# Side-chain swaps in a minibinder against a Parcubacteria carbonic anhydrase

The target was a carbonic anhydrase from the Parcubacteria group, or possibly one domain of it.

Target sequence: MKKHTCKNFIIHCIDFRFQKAHEELISKLGINYGDFDRVAVAGGAGNFEQLRTHAEISNRLHDTDTVILTIHEDCGAGAKKEDFTKAKEIANEFFSQVKLVHINLDGSIEEL

Starting binder sequence: NLPDPGAAILTPEQRAEMERIIREGDFTERQRRNLRGFLAKGLRAYFVRQAAMVLRRNAEDAA

The predicted pose of the binder on its target:
Amino acid sequence: MKKHTCKNFIIHCIDFRFQKAHEELISKLGINYGDFDRVAVAGGAGNFEQLRTHAEISNRLHDTDTVILTIHEDCGAGAKKEDFTKAKEIANEFFSQVKLVHINLDGSIEEL
Amino acid sequence: NLPDPGAAILTPEQRAEMERIIREGDFTERQRRNLRGFLAKGLRAYFVRQAAMVLRRNAEDAA
């Protein structure tokens, strides 16, 4: 029996330049504290192995059913917008609700 | 917009079977909500995989 649940799983890059944009995204989507799992990895949603690993854990342990996939402009780990195709396929293994979000260098947030 | 991979128009028979699985399966309400999401998008292959995995997980947790 699961003891606690939340709705959302959020994955984003470790890149320090986007910390404010990540918080603005969470607010824009109306996601409250206590209602999301969060992981920061090099490449964000373009880090397919870490995405799969943590999506499985989040869905299994917390019954999350929505994922916020983020990739930012100028990613030093090589993640690019084209990675969203595969990232969405991986996310759909666990989540029917997948949001794709690209974050630009000026901090603007683009929901695809 | 990226298309949903594997999305299709479900036959009436496929839809009825998926609805039956959601109704009768041993799922939590959040697990049912997730499965309804796959059904609404016509993502039958993902639905089947998720339903089987979650039912096995729930049965193991009950043992």

All structures and changes in binding described here came from computational assessment of predicted interfaces, and none was measured.

## Phenylalanine 38 to tyrosine

Owing to the swap of phenylalanine 38 to tyrosine, the predicted complex strengthened. Phe38, in the binder's second helix, had rested against target Asn92, Phe95 and Ser96. Tyrosine kept these contacts and added hydrogen bonds to the target backbone at Asn92, Phe94 and Phe95. Its hydroxyl probably helped by reaching polar groups that a bare ring could not satisfy. This mutant became the working design.

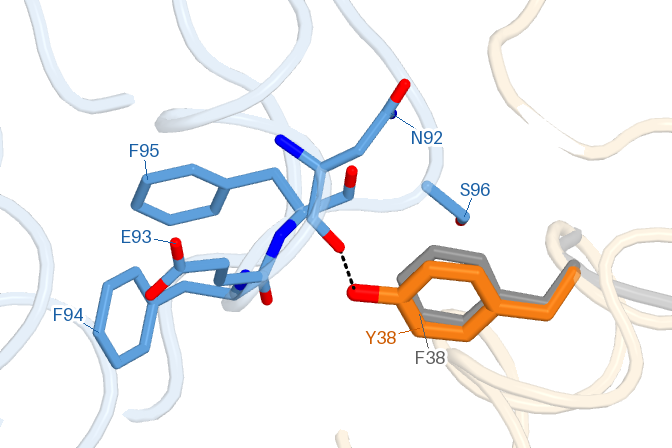
Phenylalanine 38 to tyrosine, with the old side chain in gray, the new one in orange and target residues Asn92 through Ser96 in blue. Here and below, any dashes link polar atoms that lie close in one sampled model; the discussion ignores those that don't recur across predictions.

## Threonine 28 to isoleucine and leucine 43 to serine

For the binder in complex with the target, swapping threonine 28 to isoleucine and leucine 43 to serine greatly reduced predicted affinity. Both sat in loops, where Thr28 had hydrogen-bonded to target Asp63 and Leu43 had only grazed target Asn92. The mutant could not be placed reliably on the target and was dropped. Removing the threonine hydroxyl was a plausible cause, although this pair alone could not establish it.

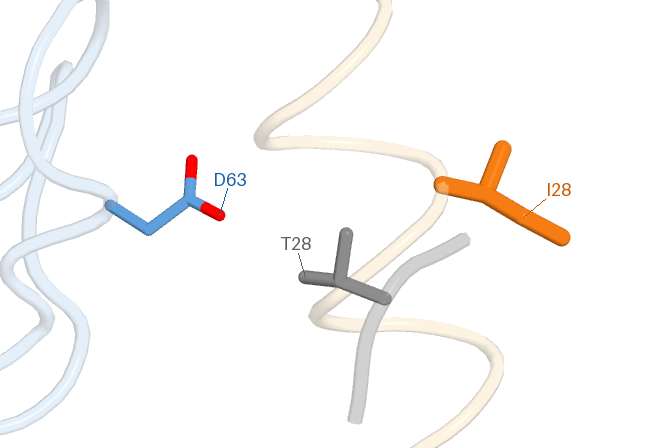
Threonine 28 to isoleucine, overlaid on the earlier pose beside target Asp63.

## Asparagine 34 to serine

With asparagine 34 changed to serine, the complex was expected to be less stable. From the second helix, Asn34 had touched target Asp65 and hydrogen-bonded to target Phe94 and Ser96. Serine retained only the bond from its own backbone to Ser96, and other contacts shifted, with binder Thr28 losing its bond to target Asp63. The small side chain seemingly offered nothing in place of the amide's interactions. Asn34 stayed.

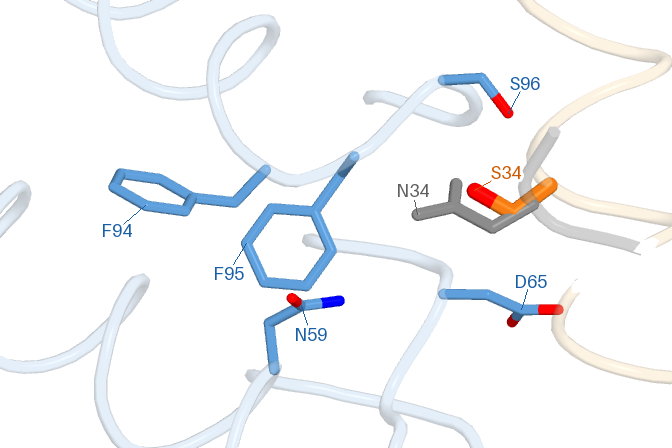
Asparagine 34 to serine, near target Asp65, Phe94, Phe95 and Ser96.

## Arginine 57 to tyrosine

Arginine 57 to tyrosine on the binder left computed binding about level with the working design. Arg57, in the third helix, had hydrogen-bonded to target Asn59 and leaned on target Arg60, but also lay near the like charge of target Lys3. Tyrosine kept only the Arg60 contact. Relief from repulsion may have offset the lost hydrogen bonding, and the swap was not adopted.

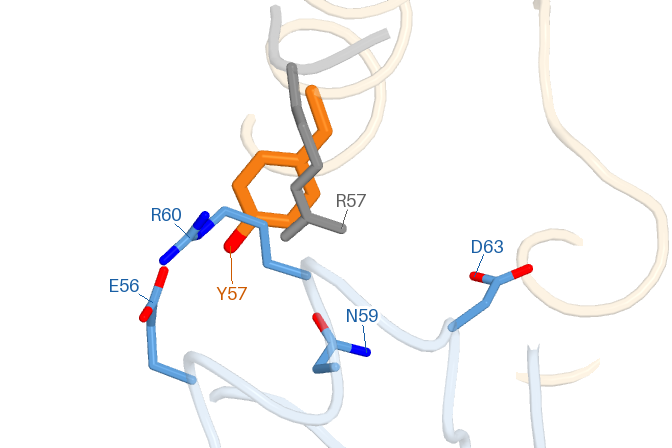
Arginine 57 to tyrosine, with target Glu56, Asn59, Arg60 and Asp63.

## Threonine 28 to isoleucine

In silico, the affinity of the threonine 28 to isoleucine mutant fell far below that of the working design. No dependable binding arrangement emerged, so this swap was damaging even with Leu43 intact. Isoleucine is branched like threonine but bulkier, and has no hydroxyl to offer target Asp63, which suggested that this carboxylate needed a compact polar partner. Thr28 was retained.

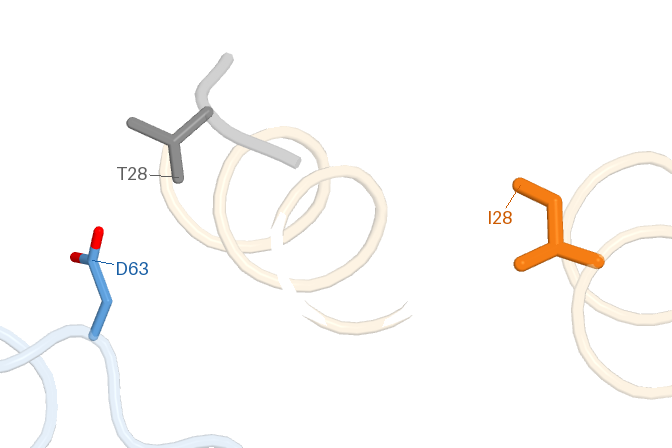
Threonine 28 to isoleucine as a single swap, superimposed on the earlier pose with target Asp63.

## Glycine 37 to tryptophan

The modelled complex weakened sharply as a result of changing glycine 37 to tryptophan. Gly37, in the second helix, had made only glancing contact with target Ser96 and Gln97. The mutant's position was uncertain, but a likely explanation was that the helix passed too close to the target to admit an indole ring. The working design kept its glycine.

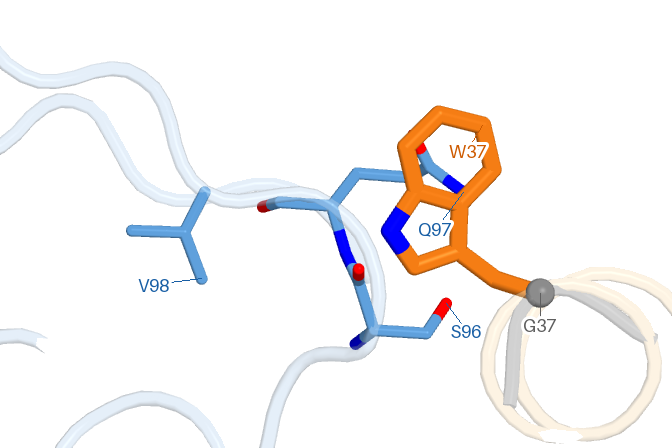
Glycine 37 to tryptophan, set onto the earlier pose beside target Ser96, Gln97 and Val98.

## Aspartate 4 to lysine and arginine 30 to valine

Swapping aspartate 4 to lysine together with arginine 30 to valine was predicted to be a strongly affinity-reducing change. Asp4, in the binder's opening loop, had formed a salt bridge with target Lys88, while Arg30, in the second helix, had lain along target Cys6, Lys7 and Asp63. Lysine would set like charges together, and valine lacks arginine's reach and charge. Either might explain why no convincing complex was found, and neither was kept.

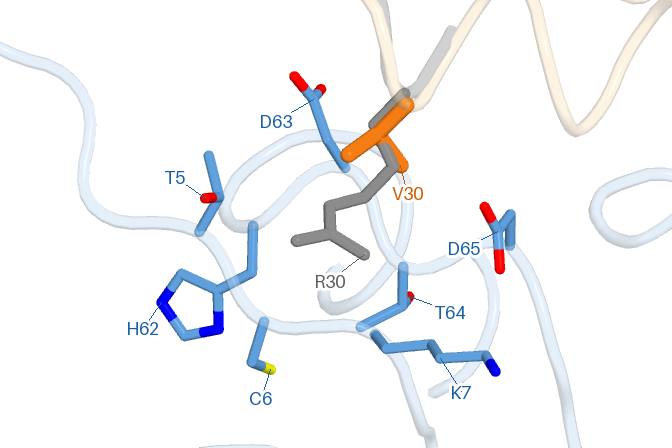
Arginine 30 to valine, overlaid on the earlier pose among target Cys6, Lys7, Asp63 and Asp65.

## Lysine 41 to tyrosine

Once the binder acquired the swap of lysine 41 to tyrosine, the complex was predicted to be much less stable. Lys41, in the second helix, had donated a hydrogen bond to the backbone of target Ser96. The mutant gave no trustworthy structure to inspect, but a rigid ring may have been unable to follow the path of the flexible lysine. The swap was discarded.

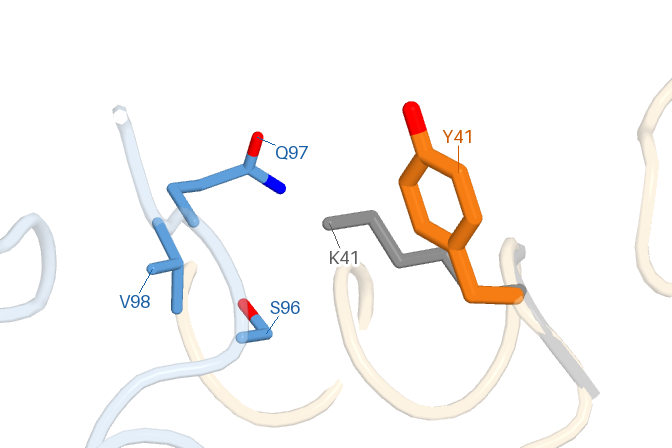
Lysine 41 to tyrosine, superimposed on the earlier pose near target Ser96, Gln97 and Val98.

## Arginine 33 to tryptophan

Arginine 33 to tryptophan on the binder sent computed binding far below that of the working design. Arg33, also in the second helix, had formed a salt bridge with target Asp65 despite the nearby positive charge of target Lys7. The mutant could not be positioned with any certainty and was set aside. Loss of the charge pair, added bulk or both probably outweighed any relief from repulsion.

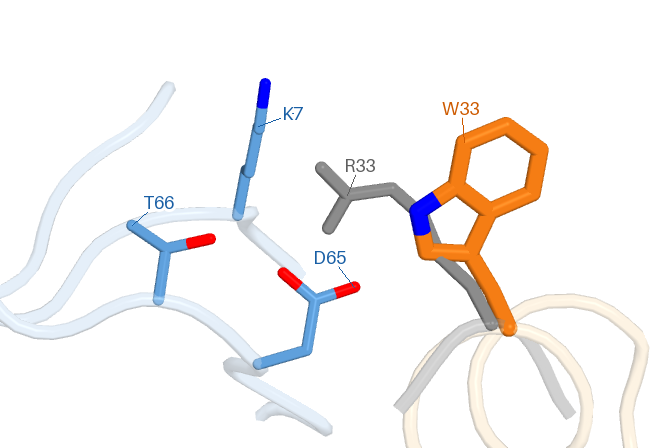
Arginine 33 to tryptophan, placed on the earlier pose with target Lys7, Asp65 and Thr66.

## Glycine 37 to tyrosine and glutamine 50 to lysine

In silico, affinity declined steeply for the mutant combining glycine 37 to tyrosine with glutamine 50 to lysine. Gln50, in the third helix, had hydrogen-bonded to target Asn59 and the backbone of target Phe94. The new contacts could not be established. A ring at binder position 37 may again have crowded target Ser96 and Gln97, though the lysine's share remained unknown. Neither swap was carried forward.

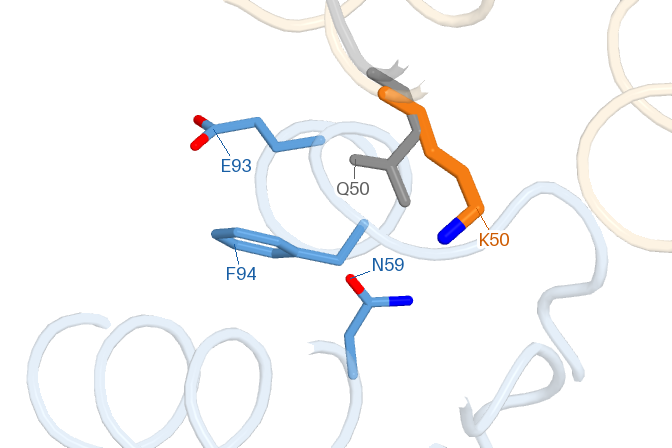
Glutamine 50 to lysine, overlaid on the earlier pose beside target Asn59, Glu93 and Phe94.

## Asparagine 34 to leucine and tyrosine 46 to lysine

Owing to the swaps of asparagine 34 to leucine and tyrosine 46 to lysine, the predicted complex weakened greatly, and its geometry became unreliable. Tyr46, in the third helix, had covered target Asn92 and Glu93 and hydrogen-bonded to the backbone of target Glu89. Lysine would remove that flat surface, while leucine could not reproduce the side-chain hydrogen bonds of binder Asn34. The effects could not be separated, and both swaps were dropped.

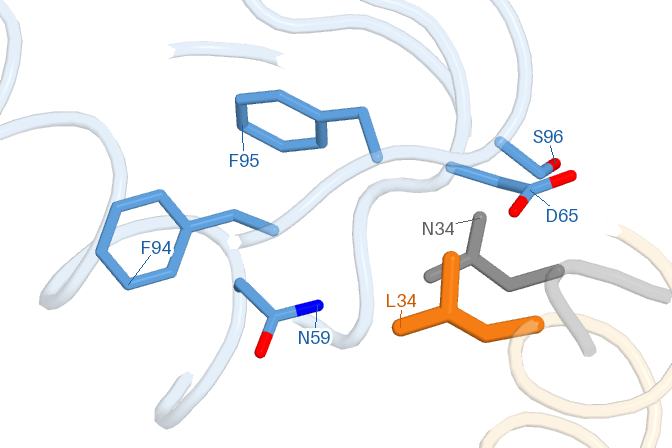
Asparagine 34 to leucine, with target Asp65, Phe94, Phe95 and Ser96.

## Aspartate 4 to serine

For the bound minibinder, aspartate 4 to serine was computed to be roughly affinity-neutral. The salt bridge to target Lys88 disappeared, and serine merely brushed that residue and target Asn92. The bridge therefore seemed to contribute little, as is common for charge pairs exposed to water. This cast some suspicion on the earlier loss of binder Arg30, although removing a charge is milder than reversing it. Asp4 remained.

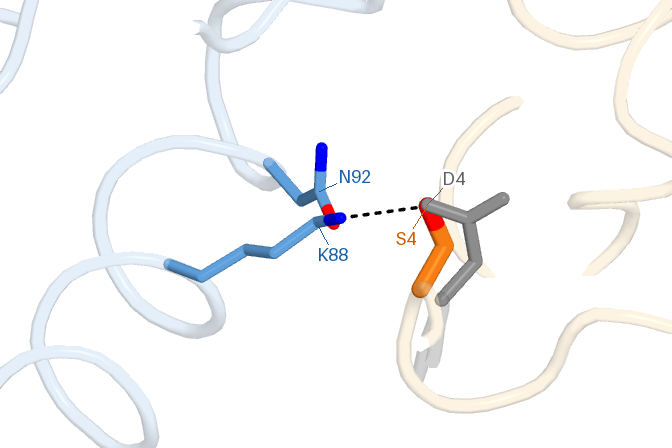
Aspartate 4 to serine, beside target Lys88 and Asn92.

## Leucine 2 to phenylalanine and glutamine 50 to tyrosine

With leucine 2 changed to phenylalanine and glutamine 50 to tyrosine, the complex was expected to be more stable. Leu2, in the opening loop, had nestled against target Phe84 and Leu100, its backbone hydrogen-bonded to target Lys88. Phenylalanine preserved all of this and also reached target Lys81, Thr85 and Leu112.

Binder Tyr50 gave up the glutamine's hydrogen bonds and lay against target Phe94. Elsewhere, binder Arg49 gained a salt bridge with target Glu93, while binder Gln31 lost contact with target Asp63. Greater burial of nonpolar surface plausibly explained the gain, but neither swap could be credited alone. Both entered the working design.

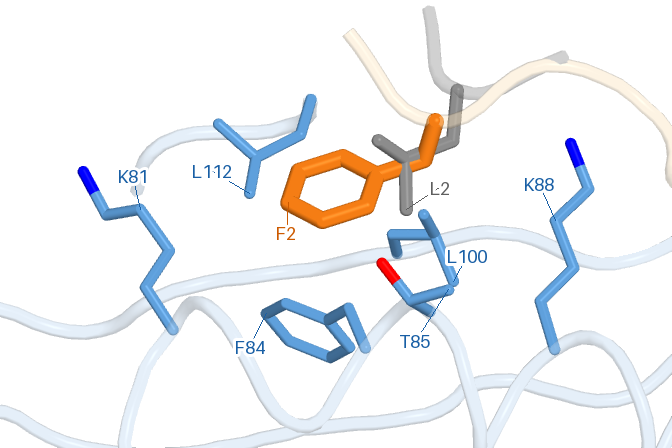
Leucine 2 to phenylalanine, among target Lys81, Phe84, Thr85, Lys88, Leu100 and Leu112.

## Arginine 56 to alanine

Arginine 56 to alanine on the binder left predicted binding essentially flat. Neither side chain made lasting contact with the target from this third-helix position, consistent with the lack of effect. The working design was unchanged.

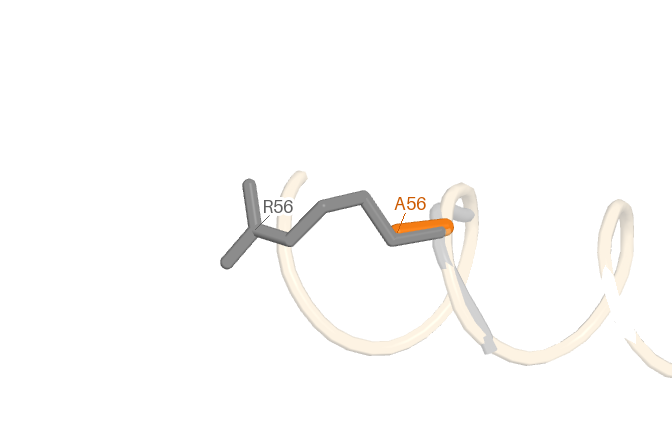
Arginine 56 to alanine, with no target residue near enough to be drawn.

## Threonine 28 to histidine and arginine 30 to tryptophan

In silico, the mutant carrying threonine 28 to histidine and arginine 30 to tryptophan lost much of the working design's affinity. Thr28 had hydrogen-bonded to target Asp63, and Arg30 to the target backbone at Cys6 and Asp63. No credible bound arrangement was obtained. The rings probably fitted this polar patch poorly, though either alone might have been responsible, and both were rejected.

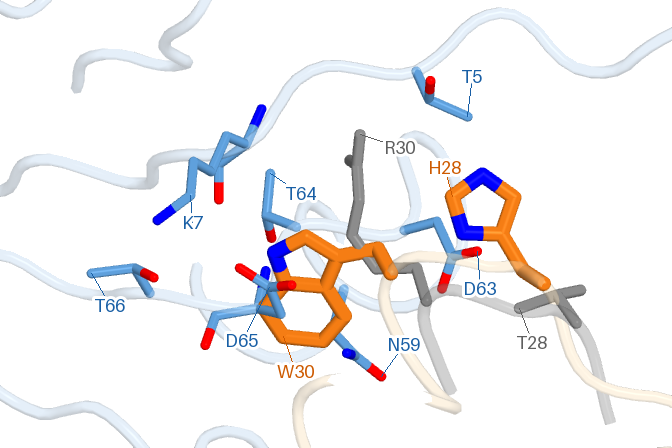
Arginine 30 to tryptophan and threonine 28 to histidine, set onto the earlier pose near target Lys7, Asp63 and Asp65.

## Asparagine 34 to threonine

Through the swap of asparagine 34 to threonine, the modelled complex strengthened. Like serine, threonine lost the amide's interactions and kept the backbone hydrogen bond to target Ser96. Unlike serine, it also pressed against target Phe95, while binder Thr28 held its bond to target Asp63 and settled against that residue. Threonine's extra methyl group probably made the difference, supplying nonpolar contact in place of the lost bonds. The swap was kept.

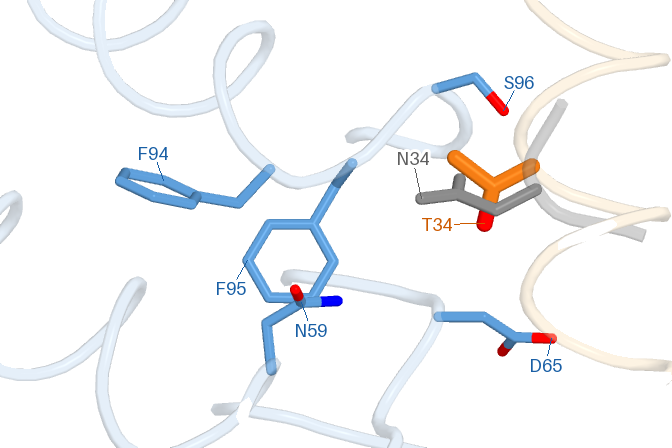
Asparagine 34 to threonine, near target Asp65, Phe94, Phe95 and Ser96.

## The resulting design and the target's preferences

The best design combined leucine 2 to phenylalanine, asparagine 34 to threonine, phenylalanine 38 to tyrosine and glutamine 50 to tyrosine. It was predicted to bind far better than the starting binder, with a confidently modelled interface.

Final binder sequence: NFPDPGAAILTPEQRAEMERIIREGDFTERQRRTLRGYLAKGLRAYFVRYAAMVLRRNAEDAA

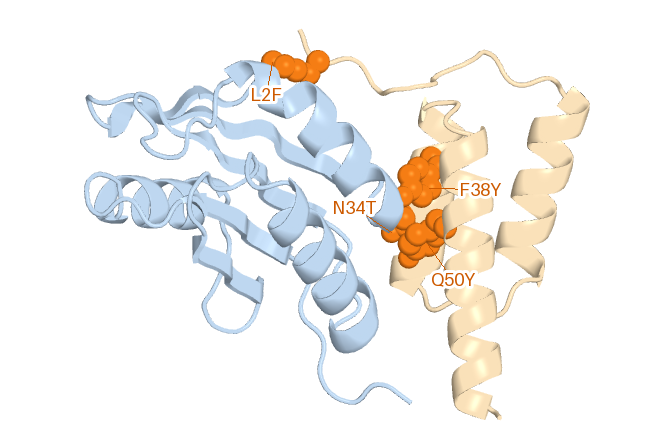
The whole final complex, with the target in pale blue, the binder in pale orange and side chains that differ from the start as orange spheres.

Along target residues Asn92 to Ser96, the predictions favored a binder combining close packing with hydrogen bonds to the backbone. This meant a hydroxyl-bearing ring at position 38, threonine over asparagine or serine at 34, and lysine over tyrosine at 41. Binder Tyr46 also lay here, but was never changed alone. Aromatic residues at binder positions 2 and 50 were favored as a pair, facing the nonpolar surfaces around target Phe84 and Phe94 respectively.

At the target's acidic Asp63 and Asp65, the predictions favored hydrogen-bond donors and positive charge, supplied by binder Thr28, Arg33 and, less certainly, Arg30. They disfavored nonpolar or bulky aromatic replacements there, and large rings in place of binder Gly37. The single swaps at binder positions 4, 56 and 57 made little predicted difference, suggesting more freedom at those sites.